# Reading a Binding Site Through Its Charges: A Nanobody on a DUF2188 Domain

An arginine sits on one strand of this target, with a glutamate on a strand nearby. Opposite charges lie within reach of the same binder loop, so one side chain can find a partner and a rival almost side by side. Around them are a tyrosine, two histidines and a glycine-rich loop.

The target is a DUF2188 domain-containing protein from Amycolatopsis, and the sequence shown may be only one domain of it. The binder is a nanobody, which meets the target through three loops, CDR1, CDR2 and CDR3. All structures and outcomes here are computed, not measured in a laboratory.

Target sequence: MAEGDVHTYYEDGLWKNRVEGGRRASNTSPRRVDAVLAGRQIARKRRVGHFVHTPEGEVETERDFRPRRTER

Starting binder sequence: DVQLVESGGGLVQAGGSLRVSCAASGRTIRIFIVGWFRQAPGKEREFVAAIRVLFGDTYYADSVKGRFTISRDSAKNTVYLQMNSLKPEDTAVYYCAAKNSIGDKGLRNPDNYNYWGQGTQVTVSS

Co-folded model of the target and the binder:
Amino acid sequence: MAEGDVHTYYEDGLWKNRVEGGRRASNTSPRRVDAVLAGRQIARKRRVGHFVHTPEGEVETERDFRPRRTER
Amino acid sequence: DVQLVESGGGLVQAGGSLRVSCAASGRTIRIFIVGWFRQAPGKEREFVAAIRVLFGDTYYADSVKGRFTISRDSAKNTVYLQMNSLKPEDTAVYYCAAKNSIGDKGLRNPDNYNYWGQGTQVTVSS
């Protein structure tokens, strides 16, 4: 996890997207699938990681849109 | 497996200040909330303050608002509790604790914390 990564998580009856270091949720939705799609778009556009949490709050999945340093 | 180590406790006169620290090591990527609790002899462990480590949101017990400040240094995986205007009633063992869930539900309840430090004694003399 690093600065700028996007987290999709459940809190107060809503699914929220929030950026690490951000003060407020970027968006919210009553449906997990909608919040996950929105969070993925934000992370992809910003070229950062996207973490999806379980309803209980633990990390479930991770996608990384950061450019890798070269060598393979 | 996460380890939490408190430091910075000690003896201080009423009205004085003290900073305690909570250093986290191990699999800290799973840690989303760090809280401070305290326990005086013969009393139950009570909530003092908490911080959402990824976002910076802070929470305080009413008894310490305006006197205590929780903060973190992300580069060092360390959370601080700055305690100002100390009173004899603040005398307790101070524990740091960590949650592996990102939501703020029940963050004032010690039963919701997964990892605990060993505690550091703070004694405020009159």

Residues are numbered sequentially along each chain, not by an antibody scheme. The arginine is Arg18 and the glutamate is Glu11. In the starting model, binder Asp57 (CDR2) forms a salt bridge with Arg18, and binder Arg52 (CDR2) forms one with Glu11. Binder Phe55 (CDR2) lies against Tyr9, Arg18, Val19 and Glu20, while binder Ile102 (CDR3) covers His7, Tyr9, His53 and Gly57. This starting design is the first template, and each variant is compared with the template of its moment.

## Around Arg18 and Glu11

Q: The design needs a binder predicted to be at least as good as the template. Does the F55T variant clear that bar?

A: No, it is predicted to fall far short, and the template stays. Phe55 in CDR2 touches Tyr9, Arg18, Val19 and Glu20 of the target; Thr55 only grazes Arg18. The Asp57 salt bridge to Arg18 and the Leu54 backbone bond to Gly21 also disappear. Threonine is probably too small and too polar to replace the phenyl ring.

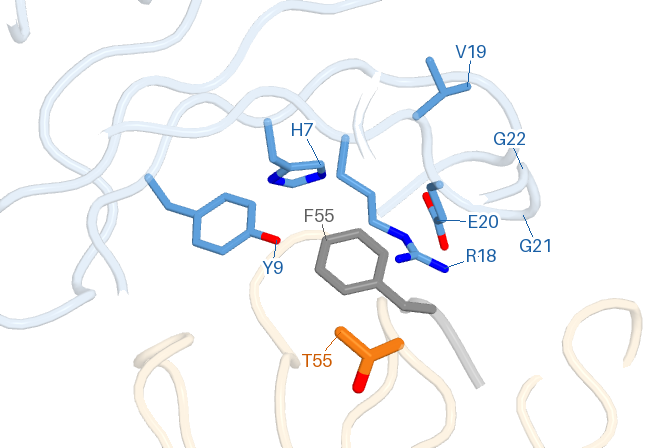
Close-up of F55T, with the old side chain in gray, the new one in orange and target residues including Tyr9, Arg18, Val19 and Glu20 in blue. In every panel, a dashed line is a polar contact in that particular model; the text goes by what most predictions agree on, which may be fewer bonds.

Q: What is the predicted binding outcome of I29L/R52A, a pair of changes in CDR1 and CDR2?

A: A reduction, so the template is unchanged. Arg52 holds a salt bridge with target Glu11, though it also sits near the like-charged Arg18. Ala52 makes no lasting contact. Leu29 gains only a marginal touch on target Met1, where Ile29 had nothing steady. Loss of the charge pairing is a plausible cause, but the two changes are not separated.

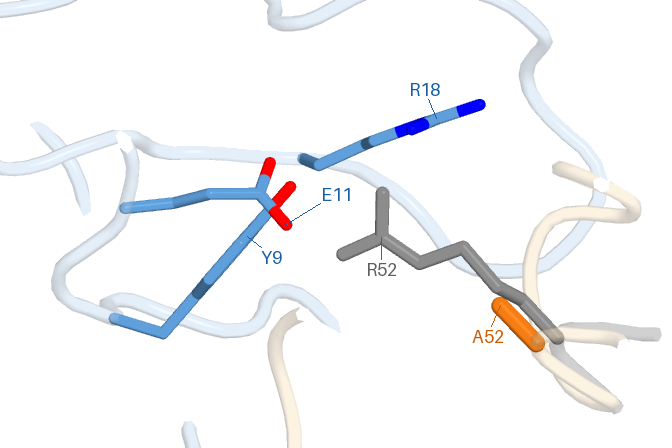
Close-up of R52A, with target residues Tyr9, Glu11 and Arg18.

Q: Does F32Y/D104N, one change in CDR1 and one in CDR3, turn the template into a better or a worse predicted binder?

A: Neither; it is predicted to stay comparable, and the template is kept. Tyr32 covers the same target residues as Phe32: Met1, His53 and Val59. Asn104 keeps the backbone hydrogen bond to Glu11 and the packing there, while removing a negative charge that sat close to Glu11 and Asp12. Phe55 loses its touch on Val19. An aromatic ring remains at 32, which may be why so little changes.

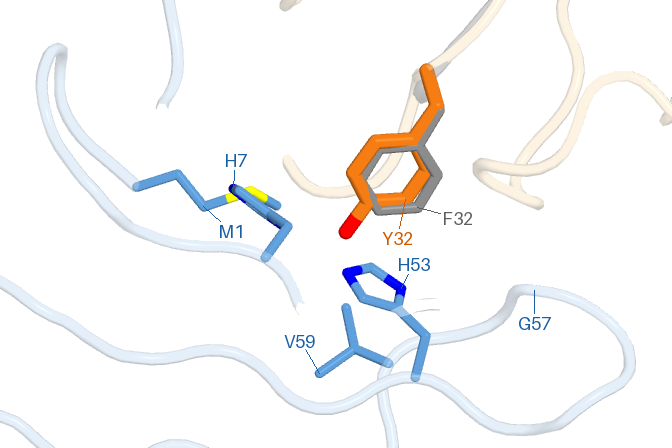
Close-up of F32Y, with target residues Met1, His7, His53, Gly57 and Val59.

Q: Is the F55I variant predicted to be at least as good as the template?

A: No, it falls far short, and the template stands. The model finds no reliable placement for this variant, so there are no new contacts to read. What is at stake is Phe55's contact with Tyr9, Arg18, Val19 and Glu20. Isoleucine is greasy but not aromatic, which suggests that oiliness alone is not enough here.

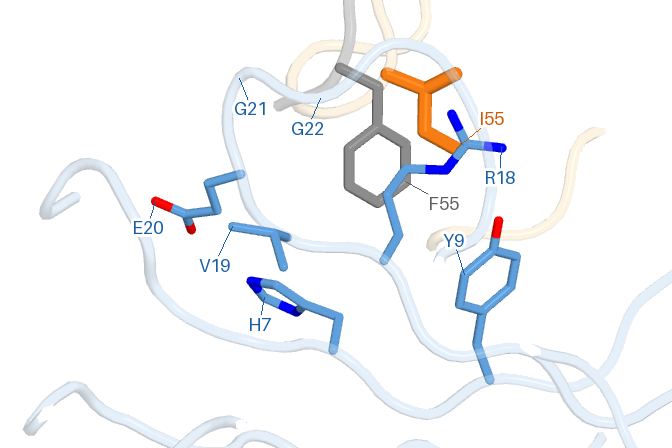
Close-up of F55I, with target residues including Tyr9, Arg18, Val19 and Glu20.

## Where CDR3 meets His7, Tyr9 and His53

Q: What does I102V do to predicted binding?

A: It brings a reduction, and the template remains. Val102 in CDR3 keeps its contacts with Tyr9, His53 and Gly57, and its backbone bond to Gly57, but no longer reaches His7. Contacts made by Leu54, Phe55 and Asp104 thin out too. Valine is one carbon smaller than isoleucine, so a less complete fill is a likely reason.

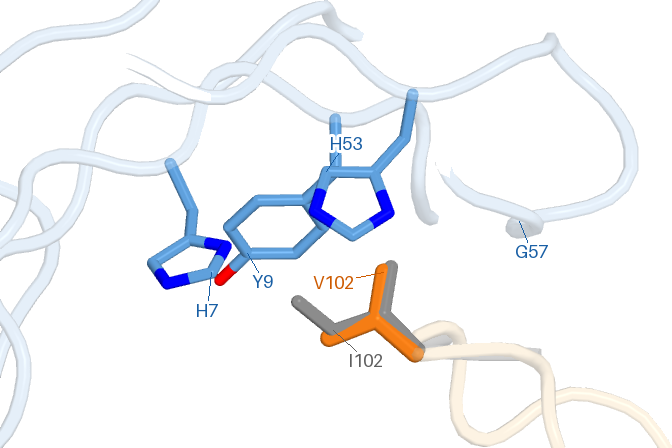
Close-up of I102V, with target residues His7, Tyr9, His53 and Gly57.

Q: Does R52K make the template a better or a worse predicted binder?

A: A better one, so R52K is carried forward and this variant becomes the template. Lys52 in CDR2 does what Arg52 did: it forms a salt bridge with target Glu11 and stays near the like-charged Arg18. The positive charge is clearly compatible with Glu11, but the listed contacts do not show why lysine should outdo arginine.

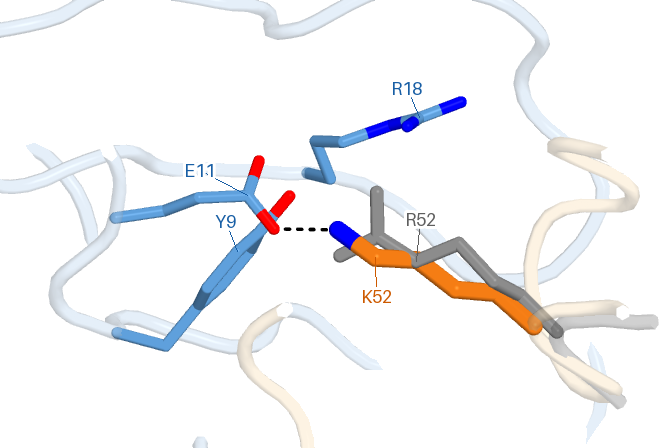
Close-up of R52K, with target residues Tyr9, Glu11 and Arg18.

Q: On the new template, is I102T predicted to hold its ground?

A: No, it falls far short, and the template is retained. Ile102 covers His7, Tyr9, His53 and Gly57; with Thr102 the model cannot place the binder with confidence. Threonine is close to valine in size but carries a hydroxyl group, so its polarity probably adds to the cost of lost bulk.

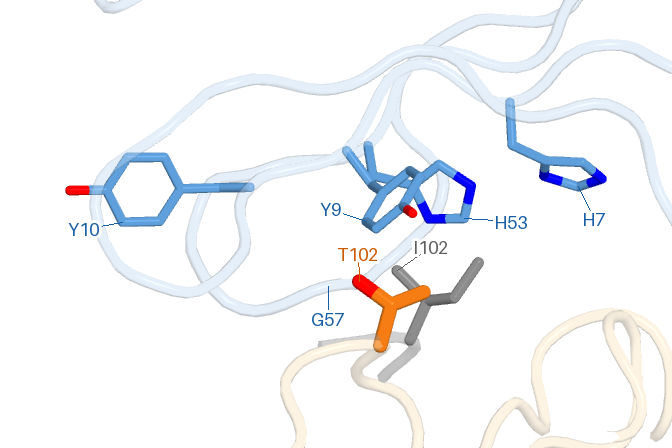
Close-up of I102T, with target residues His7, Tyr9, Tyr10, His53 and Gly57.

Q: What is the predicted outcome of K52N/I102L, which changes CDR2 and CDR3 together?

A: A reduction, leaving the template in place. Asn52 has no steady partner where Lys52 paired with Glu11. Leu102 still meets Tyr9 and His53 and keeps the backbone bond to Gly57, but loses His7 and the packing on Gly57. Asn100 also lets go of Glu58. The missing charge at 52 may contribute, though either change could be responsible.

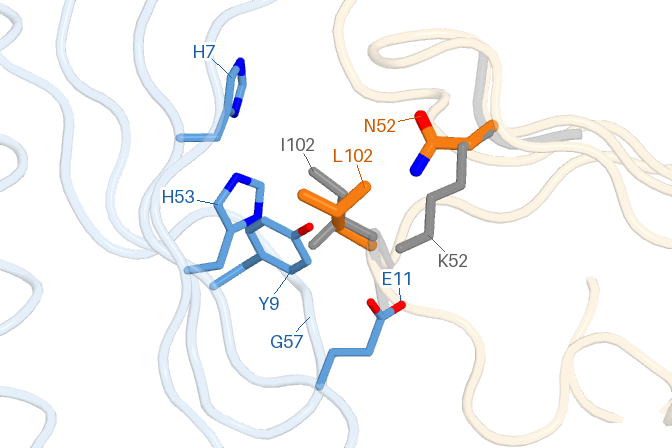
Close-up of I102L and K52N, with target residues His7, Tyr9, Glu11, His53 and Gly57.

## The charged edge and the CDR1 ring

Q: Does D57S/D104Y give a better or a worse predicted binder than the template?

A: A much worse one, so neither change is kept. Asp57 in CDR2 pairs with target Arg18, and uncharged serine cannot form that salt bridge. Asp104 in CDR3 has a backbone bond to Glu11 but sits close to the acidic Glu11 and Asp12. The variant has no trustworthy pose, so the loss cannot be divided between the two positions.

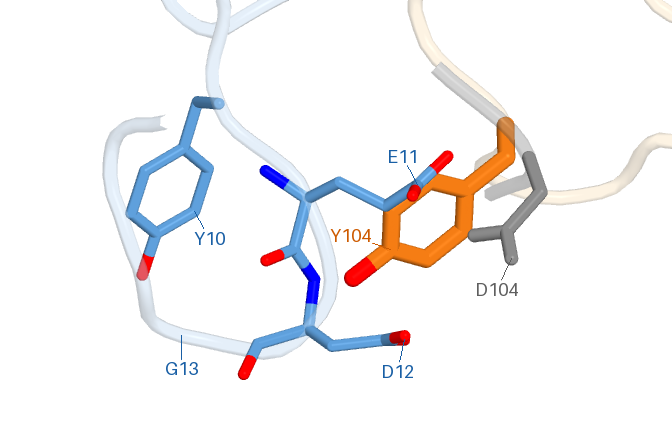
Close-up of D104Y, with the variant laid onto the earlier design's pose and target residues Tyr10, Glu11, Asp12 and Gly13.

Q: Is F32I/F55T predicted to match the template or surpass it?

A: Neither; it falls far short, and the template holds. The changes remove two rings at once. Phe32 in CDR1 lies on Met1, His53 and Val59, and Phe55 in CDR2 now touches His7 as well as Tyr9, Arg18, Val19 and Glu20. No dependable pose remains. Losing the ring at 55 is a likely contributor, while the share due to Ile32 is unknown.

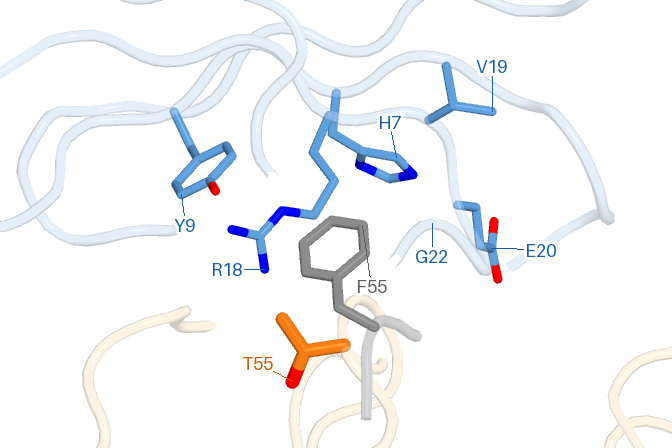
Close-up of F55T, with target residues including His7, Tyr9, Arg18, Val19 and Glu20.

Q: What happens to predicted binding with F32L alone?

A: There is a reduction, and the template stays. Leu32 keeps Met1 but loses His53 and Val59. Leu54 picks up a contact with Met1, while Arg30 in CDR1 gives up its packing on Val59. Leucine is hydrophobic but has no ring, so an aromatic side chain seems to suit this spot better.

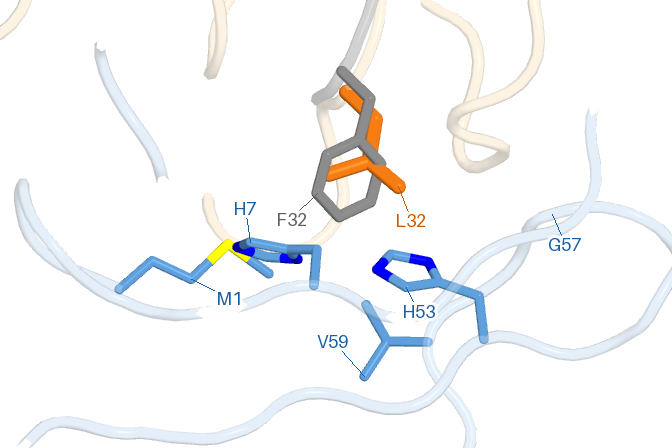
Close-up of F32L, with target residues Met1, His7, His53, Gly57 and Val59.

Q: Does F55W/S101D turn the template into a better or a worse predicted binder?

A: A far worse one, and the template is untouched. Trp55 keeps Tyr9 and Arg18 but loses His7, Val19 and Glu20. Asp101 in CDR3 still rests on Gly57, yet Asn100 loses Glu58 and the backbone of Asp104 loses its bond to Glu11. Tryptophan's larger ring system may fit poorly, but the pairing leaves the cause open.

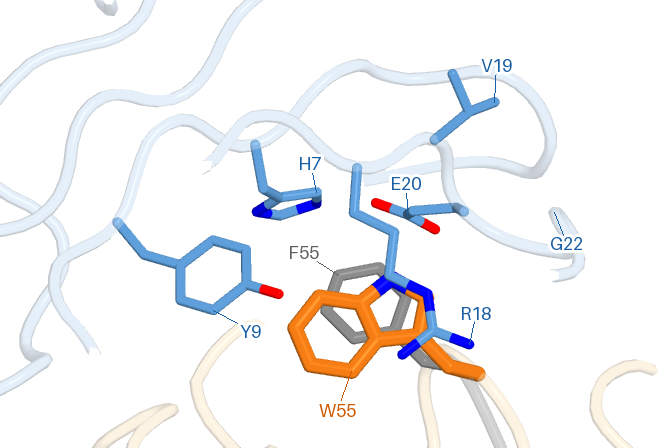
Close-up of F55W, with target residues including His7, Tyr9, Arg18, Val19 and Glu20.

## Along CDR3, toward Glu58 and Asp12

Q: Would I102N be predicted to equal the template?

A: No, it falls far short, so the template carries on. Ile102 sits among His7, Tyr9, His53 and Gly57, and the model has no firm placement once asparagine takes over. A polar amide is probably a poor substitute for a greasy side chain here.

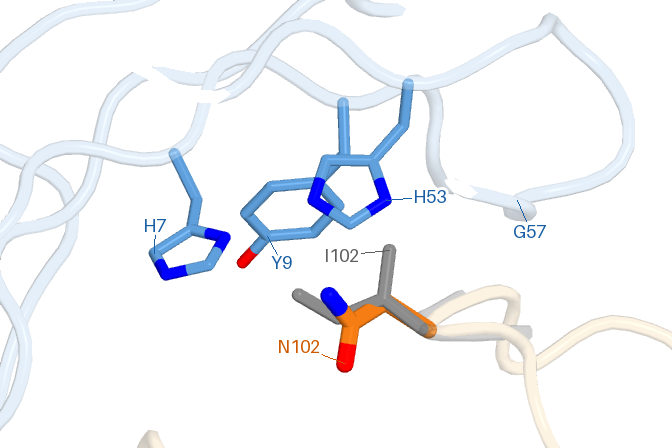
Close-up of I102N, with the variant laid onto the earlier design's pose and target residues His7, Tyr9, His53 and Gly57.

Q: What is the predicted effect of Y59F/D104E?

A: A reduction, and the template is kept. Tyr59 in CDR2 only brushes Glu11, and Phe59 loses even that. Glu104 repeats everything Asp104 did: the backbone bond to Glu11, the packing there, and the awkward closeness to Glu11 and Asp12. The contacts explain little of the drop, and the two changes are not separated.

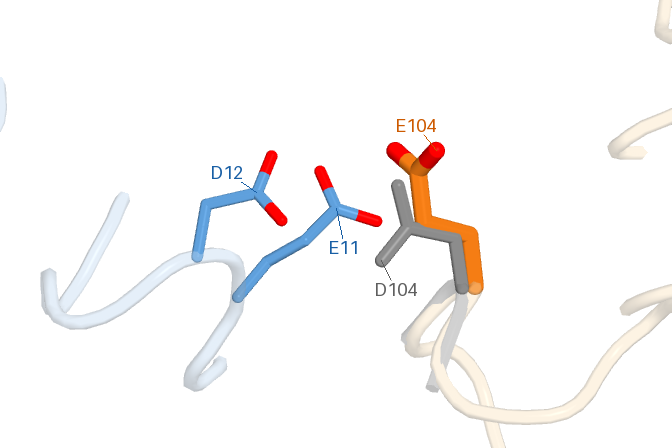
Close-up of D104E, with target residues Glu11 and Asp12.

Q: Is Y59F/I102S predicted to be a better or a worse binder than the template?

A: A far worse one, so the template does not move. Phe59 replaces a residue with only a faint touch on Glu11, whereas Ser102 replaces the isoleucine that covers His7, Tyr9, His53 and Gly57. The model commits to no pose. Serine's small, polar side chain is a likely problem, although Phe59 could also play a part.

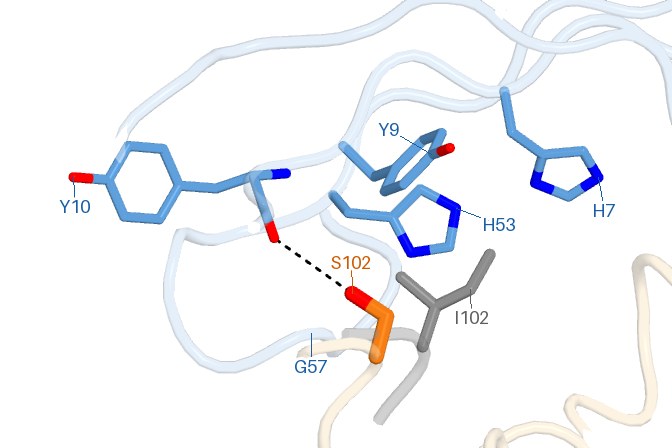
Close-up of I102S, with target residues His7, Tyr9, Tyr10, His53 and Gly57.

Q: Does N100R reach the predicted level of the template?

A: Yes, and surpasses it. N100R joins R52K in the new template. Asn100 in CDR3 packs against target Glu58; Arg100 keeps that contact and adds a salt bridge to the same residue. Placing a positive charge beside a negative one is the likely source of the gain.

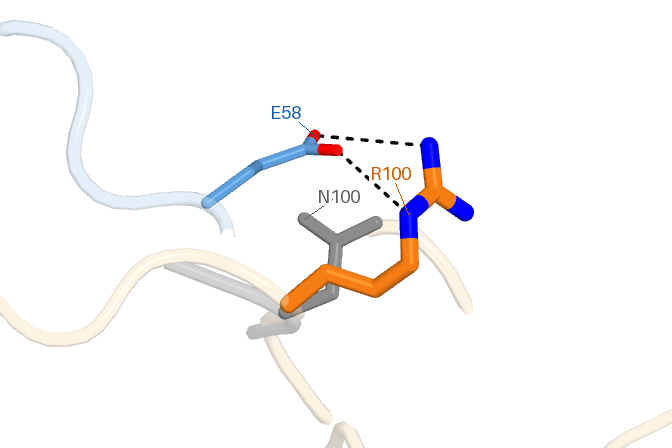
Close-up of N100R, with target residue Glu58.

Q: What is the predicted binding outcome of G103S/D104K, two neighboring changes in CDR3?

A: An improvement, so both are carried forward into the template. Lys104 keeps the backbone bond to Glu11 and the packing there, and now forms a salt bridge with Asp12 where Asp104 had a like charge nearby. Ser103 makes only light contacts, and the side chain of Ser101 gains a hydrogen bond to the backbone of Glu56. The charge reversal probably helps, but Ser103's share is not isolated.

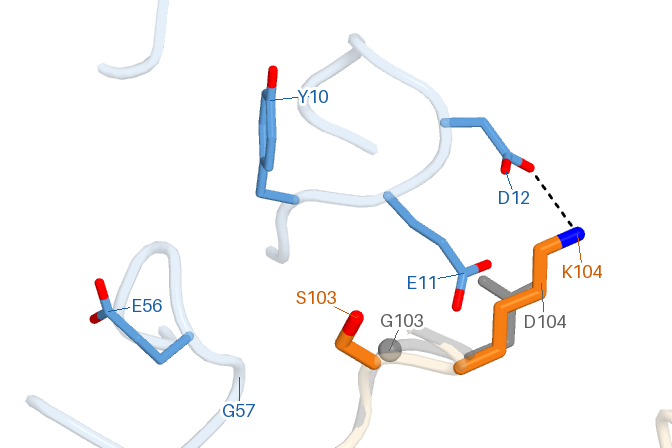
Close-up of D104K and G103S, with target residues Tyr10, Glu11, Asp12, Glu56 and Gly57.

Q: Does K52I/K104H make the latest template a better or a worse predicted binder?

A: A far worse one, and the template is retained. Ile52 has no steady contact in place of the salt bridge to Glu11. His104 keeps the backbone bond to Glu11, but its link to Asp12 becomes a hydrogen bond instead of a salt bridge. The whole pose shifts: Arg30 loses Val59 and its salt bridge with Glu62, and Phe32 loses His53. Weaker charge pairing is a plausible cause, with the two changes inseparable.

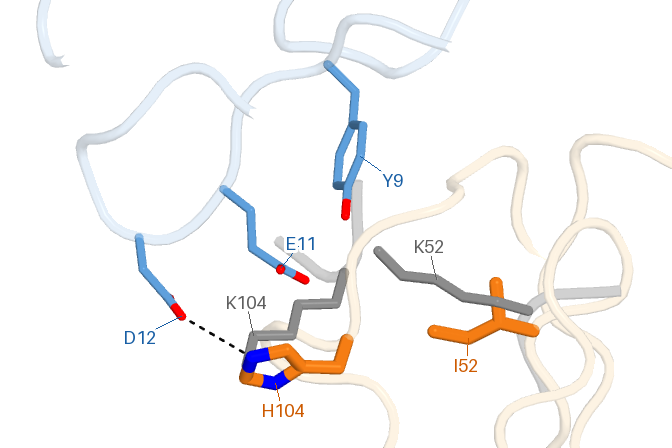
Close-up of K104H and K52I, with target residues Tyr9, Glu11 and Asp12.

The overall best is therefore the template carrying R52K, N100R, G103S and D104K. It is predicted to bind far better than the starting design, and its modelled interface is confident.

Final binder sequence: DVQLVESGGGLVQAGGSLRVSCAASGRTIRIFIVGWFRQAPGKEREFVAAIKVLFGDTYYADSVKGRFTISRDSAKNTVYLQMNSLKPEDTAVYYCAAKRSISKKGLRNPDNYNYWGQGTQVTVSS

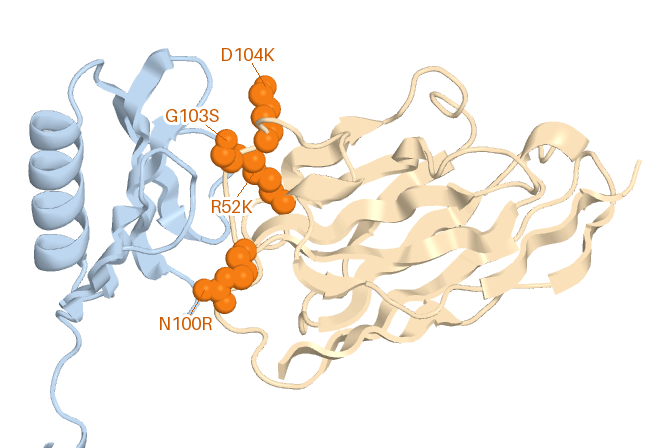
The whole final complex, with the target in pale blue, the binder in pale orange and the side chains that differ from the start as orange spheres.

## What this target wants from a binder

The predictions favor a greasy center framed by matched charges. At 102, they favor isoleucine against His7, Tyr9, His53 and Gly57. Valine alone costs something, and threonine or asparagine alone costs much more. Leucine and serine also appear in weaker variants, but each came with another change.

At 55, phenylalanine is favored beside Tyr9, Arg18, Val19 and Glu20. Threonine and isoleucine each fail badly alone in the predictions; tryptophan does too, but only alongside S101D. At 32, an aromatic residue looks best: leucine alone is worse, while tyrosine, tested with D104N, holds level.

Around this center, charge should answer charge. Lysine at 52 is favored opposite Glu11, ahead of arginine for reasons the contacts do not reveal. Uncharged replacements there did worse, though always in company. Arginine at 100 suits Glu58, the clearest single case of an added salt bridge accompanying a predicted gain. Lysine at 104 suits Asp12, with the caution that it arrived with Ser103. Asp57 opposite Arg18 looks worth keeping, but it was changed only together with 104.

Some useful contacts were never tested directly: Arg30 with Val59 and Glu62, and Leu54 with His7, Glu20 and the backbone of Gly21. They are sensible to preserve, but their individual worth is unknown.

What the predictions advise against is a polar residue at 102, a non-aromatic one at 55, and the loss of positive charge at 52. An acidic side chain at 104, near Glu11 and Asp12, also looks less suitable than lysine, though no variant tests that position alone.